A minibinder against an Xre/MbcA/ParS-like antitoxin domain

The starting design is a helical minibinder of 87 residues that lays its second and third helices against an antitoxin Xre/MbcA/ParS-like toxin-binding domain-containing protein from Actinomycetota, possibly just one domain of it. All structures and binding outcomes here are predicted, and none has been measured.

Target: MYRDDPLDDELELRALLGDEAVDGLHDAAPPGDRAPVEVALDVLRVLQGWVDETAAARWFAQPQKRLEGRTPLQALAGGAFEEVEDAGRAWAAAHG

Starting design: GLLELMRENRRNPRGMRRYGLEISRELKRRVGGNAELAAAALDFYSEYWKLERRYKHHPDDPAIVREYLDYMERGLRALLERIRRAQ

Here is the predicted structure of the unmutated complex.
């Protein structure tokens, strides 16, 4: 039965964040059972429904005070998943 | 409106990403500038997308499908009631 294809998610993530950013998420291997790219997708989906899509994509590369100066991409690569999830929700609430 | 989108999502799970995004945009319109309601809606969506991702990776698992349907129905109805009471 037709469903949203996970491959389409990867292609969309690359289209919005850029291949270099997504490759960086795949190359990272922080401890735990979640992958940085999966968390990036979850956060992107929350932002896409609430704020402008271009602004949402740009947020991933912008240093954040809530992340102690790291960008969301840097924090995800380091395994700070809950912190990025929280920062994304807070940013969406303020900018939505 | 939102009840119609919820019914379509339940009947046509093929479009869960599109319906989820449409439902999110409608919820945003309904919460307006209410910060507490916006936080609740965004918390709901943090969990929704995690469940949606699990569902499409395990499409034949009836427990995951039931979890999605239960979460969607209960969560959206609770949010709608909170929005109604805030008006």
């Amino acid at each position: 039965m037709y469903r949203d294809d996970p491959l389409d998610d990867e292609l969309e993530l690359r289209a919005l964040l850029g291949d270099e950013a997504v490759d960086g998420l795949h190359d990272a291997a922080p401890p735990g059972d979640r992958a940085p790219v999966e968390v990036a997708l979850d956060v992107l989906r929350v932002l896409q429904g609430w704020v402008d899509e271009t602004a949402a994509a740009r947020w991933f590369a912008q240093p954040q005070k809530r992340l102690e100066g790291r960008t969301p991409l840097q924090a995800l690569a380091g395994g700070a998943f809950e912190e990025v999830e929280d920062a994304g929700r807070a940013w969406a609430a303020a900018h939505g | 409106g939102l009840l119609e989108l919820m019914r379509e999502n339940r009947r046509n799970p093929r479009g869960m990403r599109r319906y989820g995004l449409e439902i999110s945009r409608e919820l945003k319109r309904r919460v307006g500038g209410n910060a507490e309601l916006a936080a609740a809606a965004l918390d709901f969506y943090s969990e929704y997308w995690k469940l949606e991702r699990r569902y499409k990776h395990h499409p034949d698992d009836p427990a995951i499908v039931r979890e999605y349907l239960d979460y969607m129905e209960r969560g959206l109805r609770a949010l709608l009631e909170r929005i109604r009471r805030a008006q």

The binder's K28, V31, A41 and L42 gather around target W50, with L42 also reaching target R89, A92 and A93. Farther along helix 3, the binder's W49 lies over target R45 and V46, while its K50, R53 and K56 meet acidic side chains. On helix 2, the binder's R17 pairs with target E12.

The first trial, R17F+L21T+D43Y, is predicted to bind the target more loosely. The salt bridges from R17 to target E12 and from D43 to target R89 both go, although the tyrosine still touches that arginine. T21 also falls short of target Q48. Any of these losses could contribute.

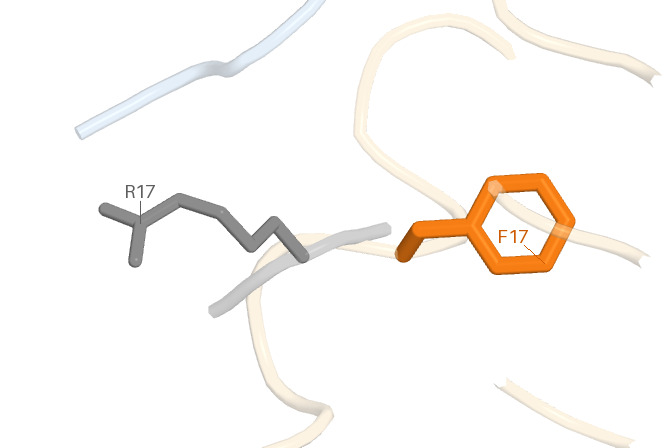
R17F, with the old binder laid onto the new pose, the old side chain gray and the new one orange; target residues, otherwise blue, are too distant to draw. Only one of the repeated predictions is pictured each time, with dashes for its possible hydrogen bonds; the description keeps to bonds found in a majority of the models.

V31A+P59L is expected to lower affinity. Alanine no longer reaches target W50, and the loop residue at 59 lets go of target R3. Thinner cover over the tryptophan is a plausible cost, though the two mutations cannot be separated.

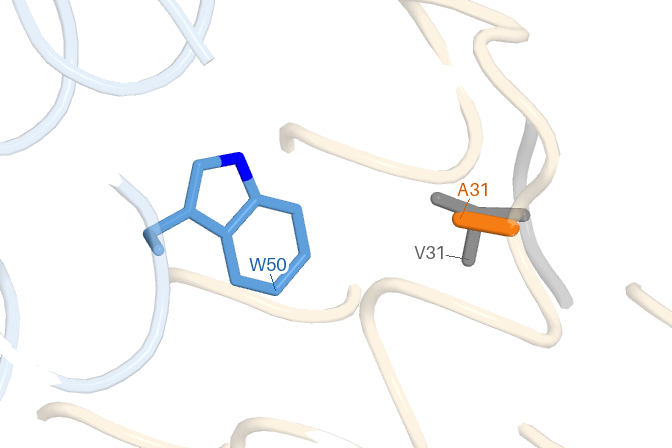
V31A beside target W50.

The S24V+N34S change hurts predicted binding. Valine touches target G49 and W50, but lacks the hydroxyl with which serine hydrogen-bonds to the glycine's backbone. Binder position 34 makes no lasting contact either way. The missing hydrogen bond may matter, as may the loss of the bridge from K50 to target E85.

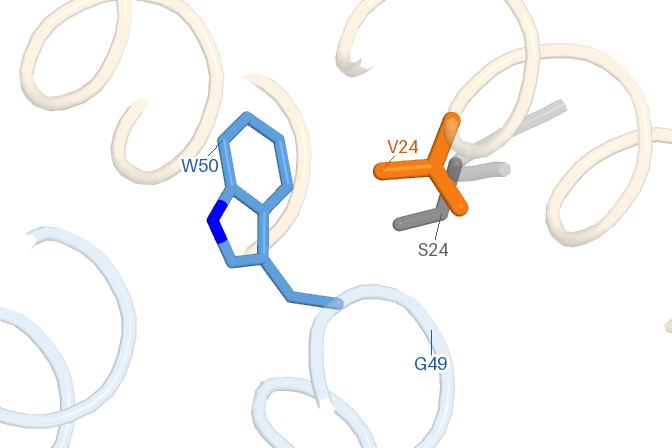
S24V with target G49 and W50.

With L21I+L42A, the binder is predicted to hold far more loosely, and it can no longer be placed reliably on the target. L42 had filled the space among target W50, R89, A92 and A93. Alanine would probably leave a hollow there, though I21 may share the blame.

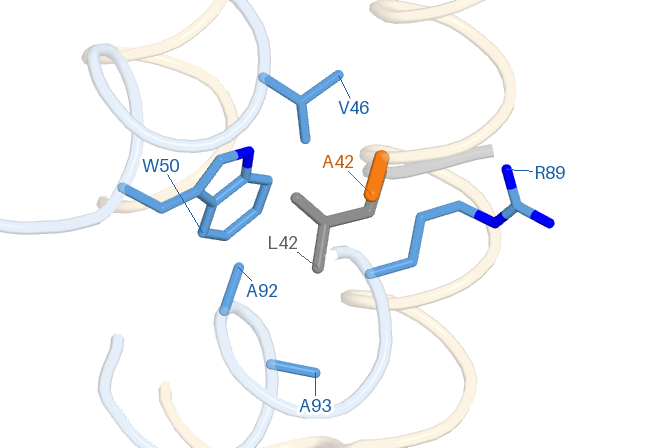
L42A among target V46, W50, R89, A92 and A93.

H57Y+P59W is expected to leave affinity about where it is. Y57 keeps the contact with target P6 and adds a hydrogen bond to target D9, while position 59 trades target R3 for M1. These peripheral contacts bring no clear gain, and the starting sequence remains the best design so far.

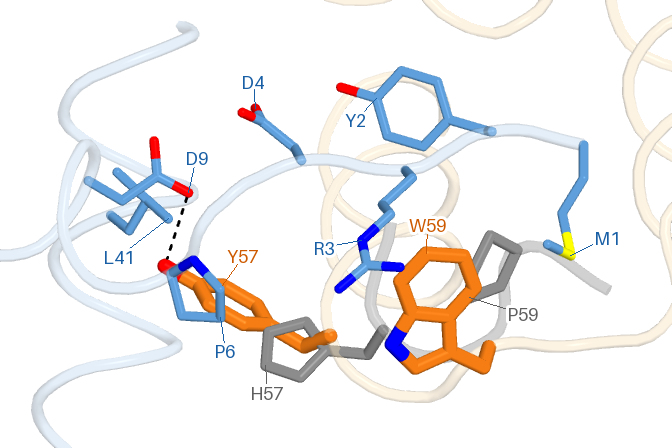
H57Y+P59W with target M1, Y2, R3, D4, P6, D9 and L41.

The G15E+A38K change helps predicted binding. Where alanine only grazed target W50, K38 lies against both target W50 and A93 and hydrogen-bonds to the latter's backbone. Lysine suits such a spot, offering methylenes to the ring and an amine to a carbonyl. E15 has no lasting partner, so K38 is the likelier contributor. Both mutations are carried forward.

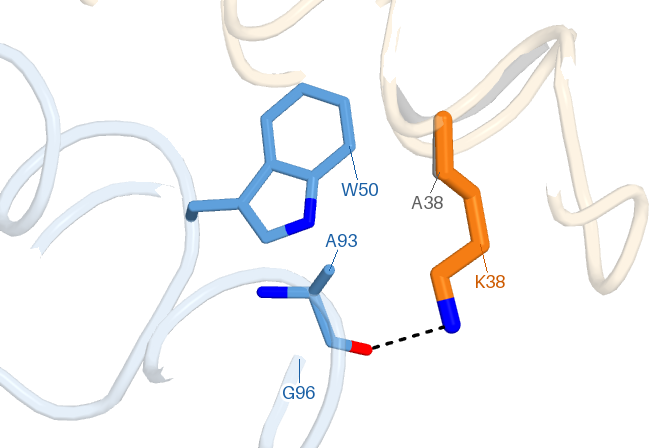
A38K with target W50, A93 and G96.

L21R+K50R gives much looser predicted binding than this new best design so far. R21 gives up the leucine's contact with target Q48 and brings positive charge near target R45. R50 behaves much like the lysine, bridging to target E85 close to target R34, so repulsion at binder position 21 is the more obvious suspect.

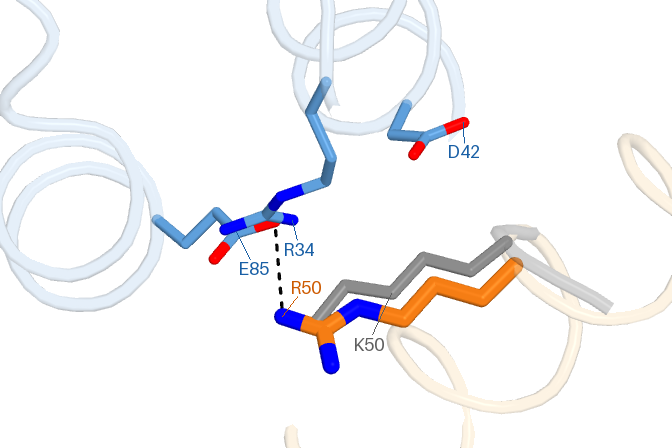
K50R with target R34, D42 and E85.

K28R+K56Y+H57D is expected to leave affinity essentially intact. R28 moves its hydrogen bond from the backbone of target W50 to that of target G96. Y56 loses the bridge to target D9, and D57 leaves target P6. The binder's R17 switches from target E12 to D9, perhaps compensating in part. The mutations are not kept.

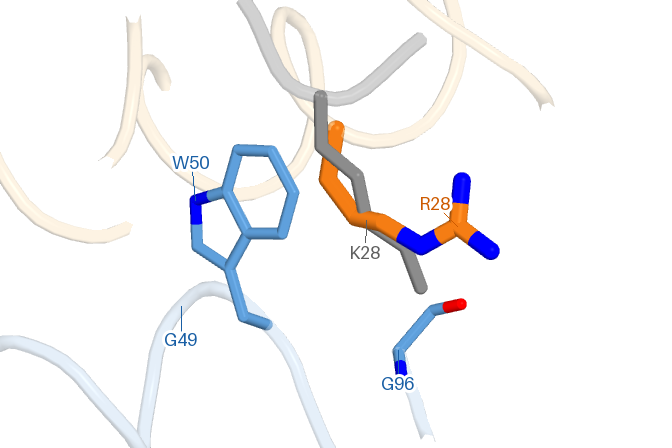
K28R with target G49, W50 and G96.

The K28R+K56R+G75A change badly hurts predicted binding. R28 still hydrogen-bonds to the backbone of target W50, although it no longer touches target G96. R56 keeps the bridge to target D9, and A75, in helix 4, has no steady target partner. The contacts do not explain so large a drop.

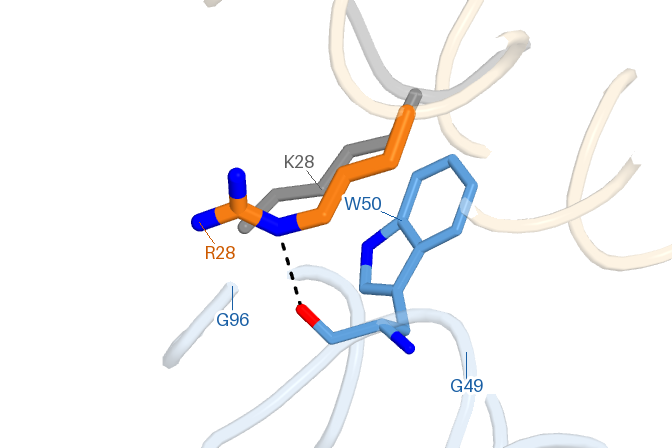
K28R shown against target G49, W50 and G96.

With A41L+L42F, modelled binding is far looser. Both larger side chains stay on target W50, and F42 even adds target V46. On helix 2, however, L21 loses target Q48 and S24 loses target G49. Extra bulk on helix 3 may be propping its neighbour away from the surface.

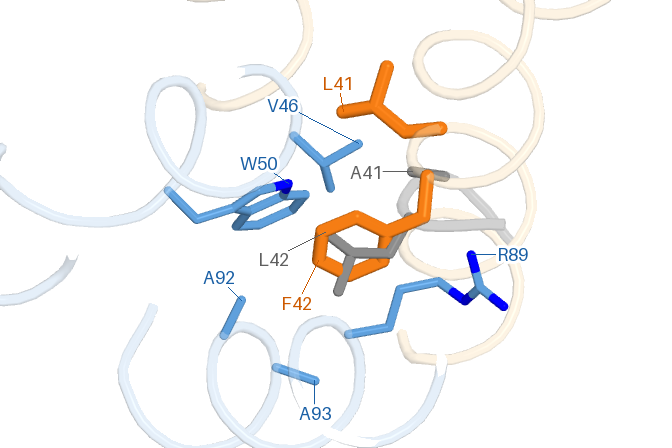
A41L+L42F among target V46, W50, R89, A92 and A93.

P13K+L42S is expected to lower affinity sharply, and no dependable binding arrangement emerges. Beforehand, the loop proline touched target R3 and the leucine sat against target W50 and its neighbours. A small polar serine seems a poor filler for that largely nonpolar space, although its effect is not isolated.

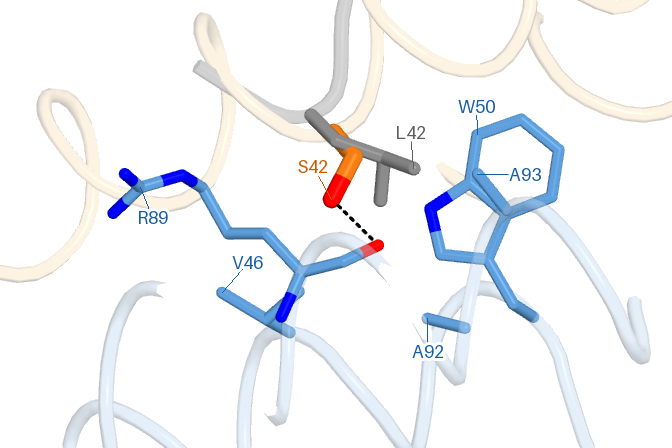
L42S among target V46, W50, R89, A92 and A93.

The L42F+Y55H change greatly hurts predicted binding. Phenylalanine again adds target V46, but the binder shifts, and its V31 and K38 come off target W50. Position 55 has no lasting contact before or after. Two large losses sharing L42F suggest that the ring is too bulky here.

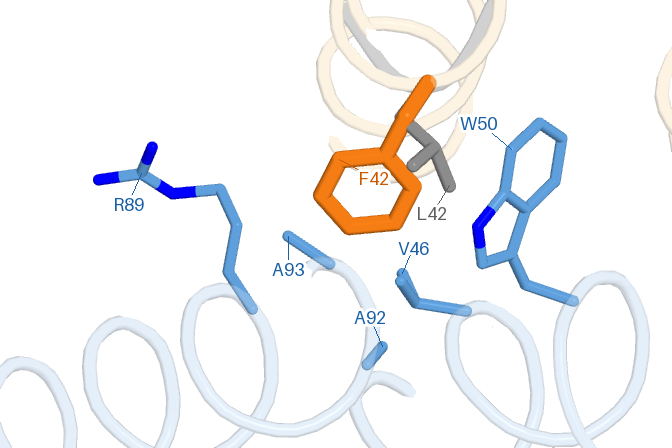
L42F with target V46, W50, R89, A92 and A93, the old binder laid onto the new pose.

R14N+V31Q is predicted to loosen the binder's hold. In the best design so far, R14 rests against target Y2 and hydrogen-bonds to it, whereas N14 touches target D4 instead. Q31 still reaches target W50, but puts a polar amide where a hydrophobic group was. Either could account for the decline.

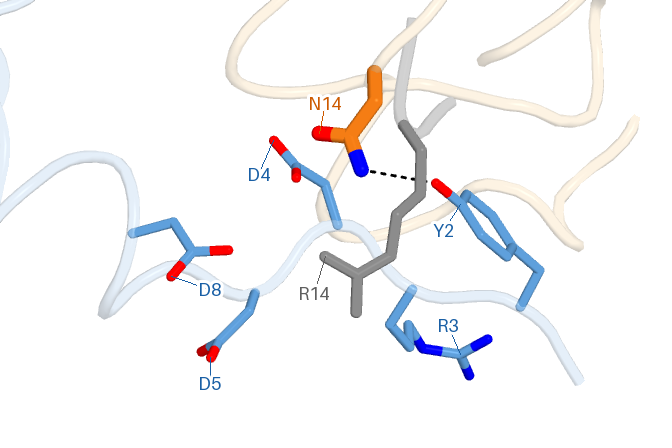
R14N with target Y2, R3, D4, D5 and D8.

R14Y+W49K+K50N is expected to lower affinity substantially. K49 replaces a broad ring over target R45 and V46 with a positive charge beside that arginine. N50 loses the bridge to target E85, and Y14 leaves target Y2 for M1 and R3. The hydrogen bond from S46 to target R89 also goes, so the damage is probably shared.

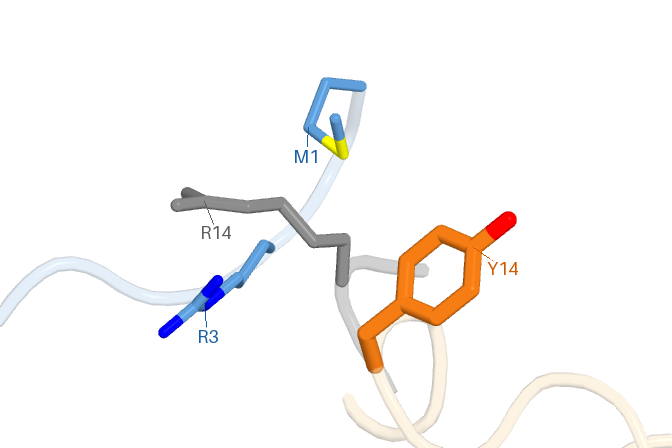
R14Y with target M1 and R3, the old binder laid onto the new pose.

The Y45L+Y55F change helps predicted binding. The tyrosine at 45 only brushed target V46, whereas leucine joins the cluster around target W50. K38 and W49 also gain hydrogen bonds to the backbone of target G96 and R45, respectively. Since F55 makes no steady target contact, a snugger fit at 45 is the natural reading, though unproven. Both mutations join the best design so far.

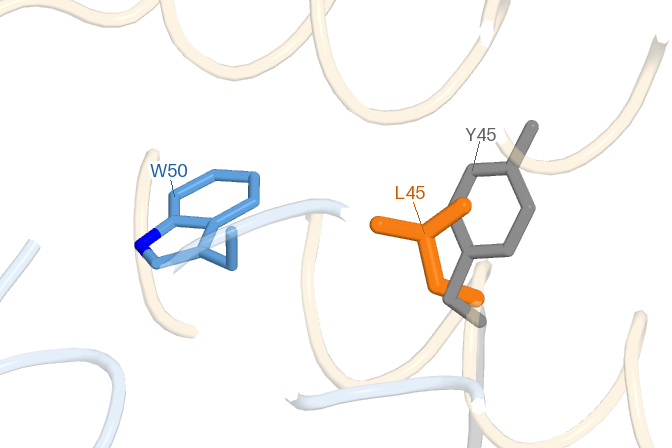
Y45L beside target W50.

With P13G+S24Q, the binder is predicted to bind more loosely. Glutamine hydrogen-bonds to the backbone of target R45 and V46 instead of G49. Meanwhile L21 loses target Q48, and W49 loses its hydrogen bond to target R45. The longer side chain may disturb a close fit, and G13, which only skims target Y2 and D4, may slacken the loop.

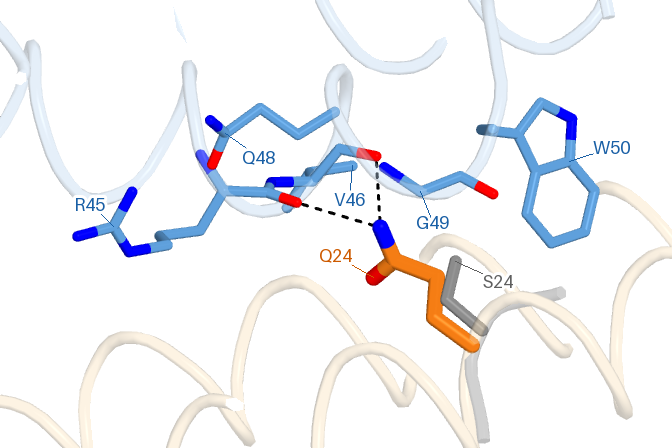
S24Q with target R45, V46, Q48, G49 and W50.

N9A+L21M+G75A is expected to raise affinity. M21 keeps the contact with target Q48, and R53 now lies against target D42. Neither alanine engages the target. Flexible methionine may fit better, and alanine generally favors helices, but G75A also appeared in an earlier large loss, and the contacts do not settle the credit. All three are carried forward.

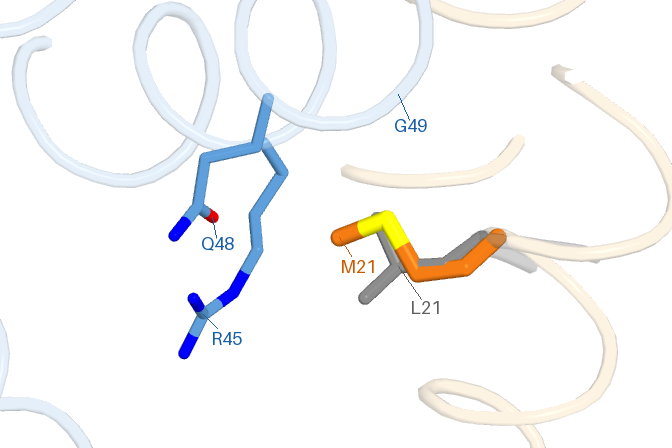
L21M with target R45, Q48 and G49.

The R17H+A41E+K50D change severely hurts predicted binding. H17 hydrogen-bonds to target R45 but gives up the bridge to target E12. D50 loses target E85 and D42, presenting an acid to an acidic patch, and E41 sets a carboxylate against target W50. Each is a plausible liability.

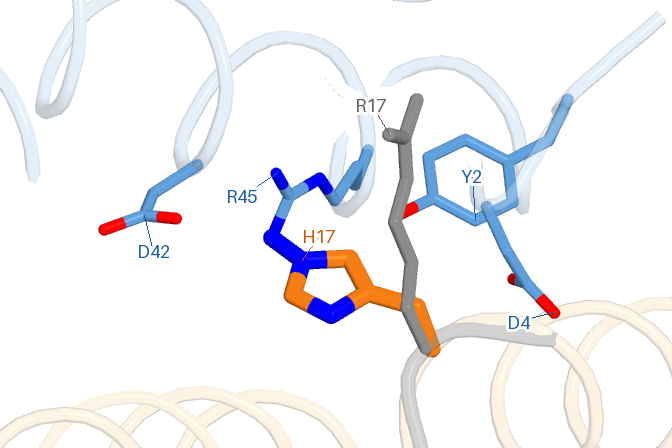
R17H with target Y2, D4, D42 and R45, the old binder laid onto the new pose.

A41F+L42K is predicted to bind far more loosely, with no trustworthy placement on the target. Both original side chains lay against target W50. Presumably a large ring crowds that junction, a lysine charge is costly to bury there, or both.

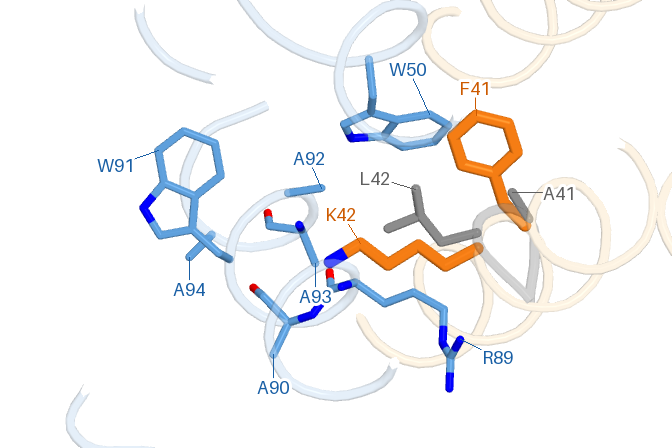
A41F+L42K laid onto the earlier design's pose, with target W50, R89, A90, W91, A92, A93 and A94.

The best design overall carries N9A+G15E+L21M+A38K+Y45L+Y55F+G75A. It is predicted to bind far better than the starting design, and its interface is modelled with confidence.

Final design: GLLELMREARRNPREMRRYGMEISRELKRRVGGNAELKAAALDFLSEYWKLERRFKHHPDDPAIVREYLDYMERALRALLERIRRAQ

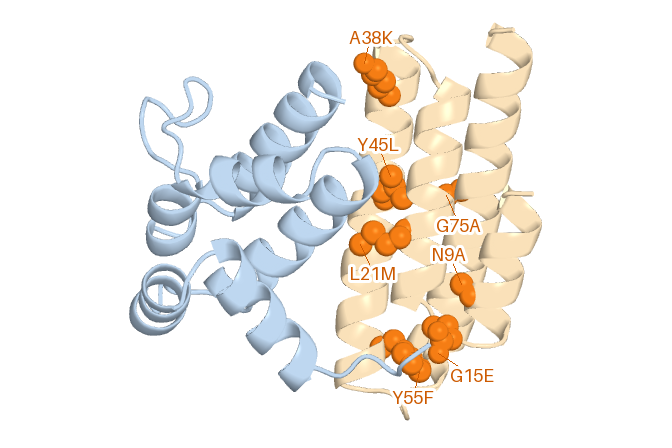
The final complex, with the target pale blue, the binder pale orange and side chains that differ from the start as orange spheres.

What the predictions favor against this target is, above all, a well-fitted collar around target W50. The binder builds it from modest aliphatic side chains, V31, A41, L42 and L45, flanked by K28 and K38, which lie against the tryptophan and hydrogen-bond to nearby target backbone. Leucine at 42 looks especially important: smaller, polar, aromatic and charged replacements all accompany large predicted losses, though always alongside another mutation.

Beside that collar, the predictions favor a small hydrogen-bond donor at binder position 24 for target G49, a nonpolar chain such as methionine at 21 for target Q48, and tryptophan at 49 over target R45 and V46. Complementary charges complete the interface, with binder R17 meeting target E12, binder K50 meeting target E85, binder R53 meeting target E38 and D42, and binder D43 meeting target R89. Binder positions 56 and 57 can change in some combinations, but without predicted gain.

The predictions argue against added bulk or charge at binder positions 41 and 42, new positive charge near target R45, and removal of the basic residues at 17 and 50. An extra contact seems worth little if the side chain making it displaces its neighbours.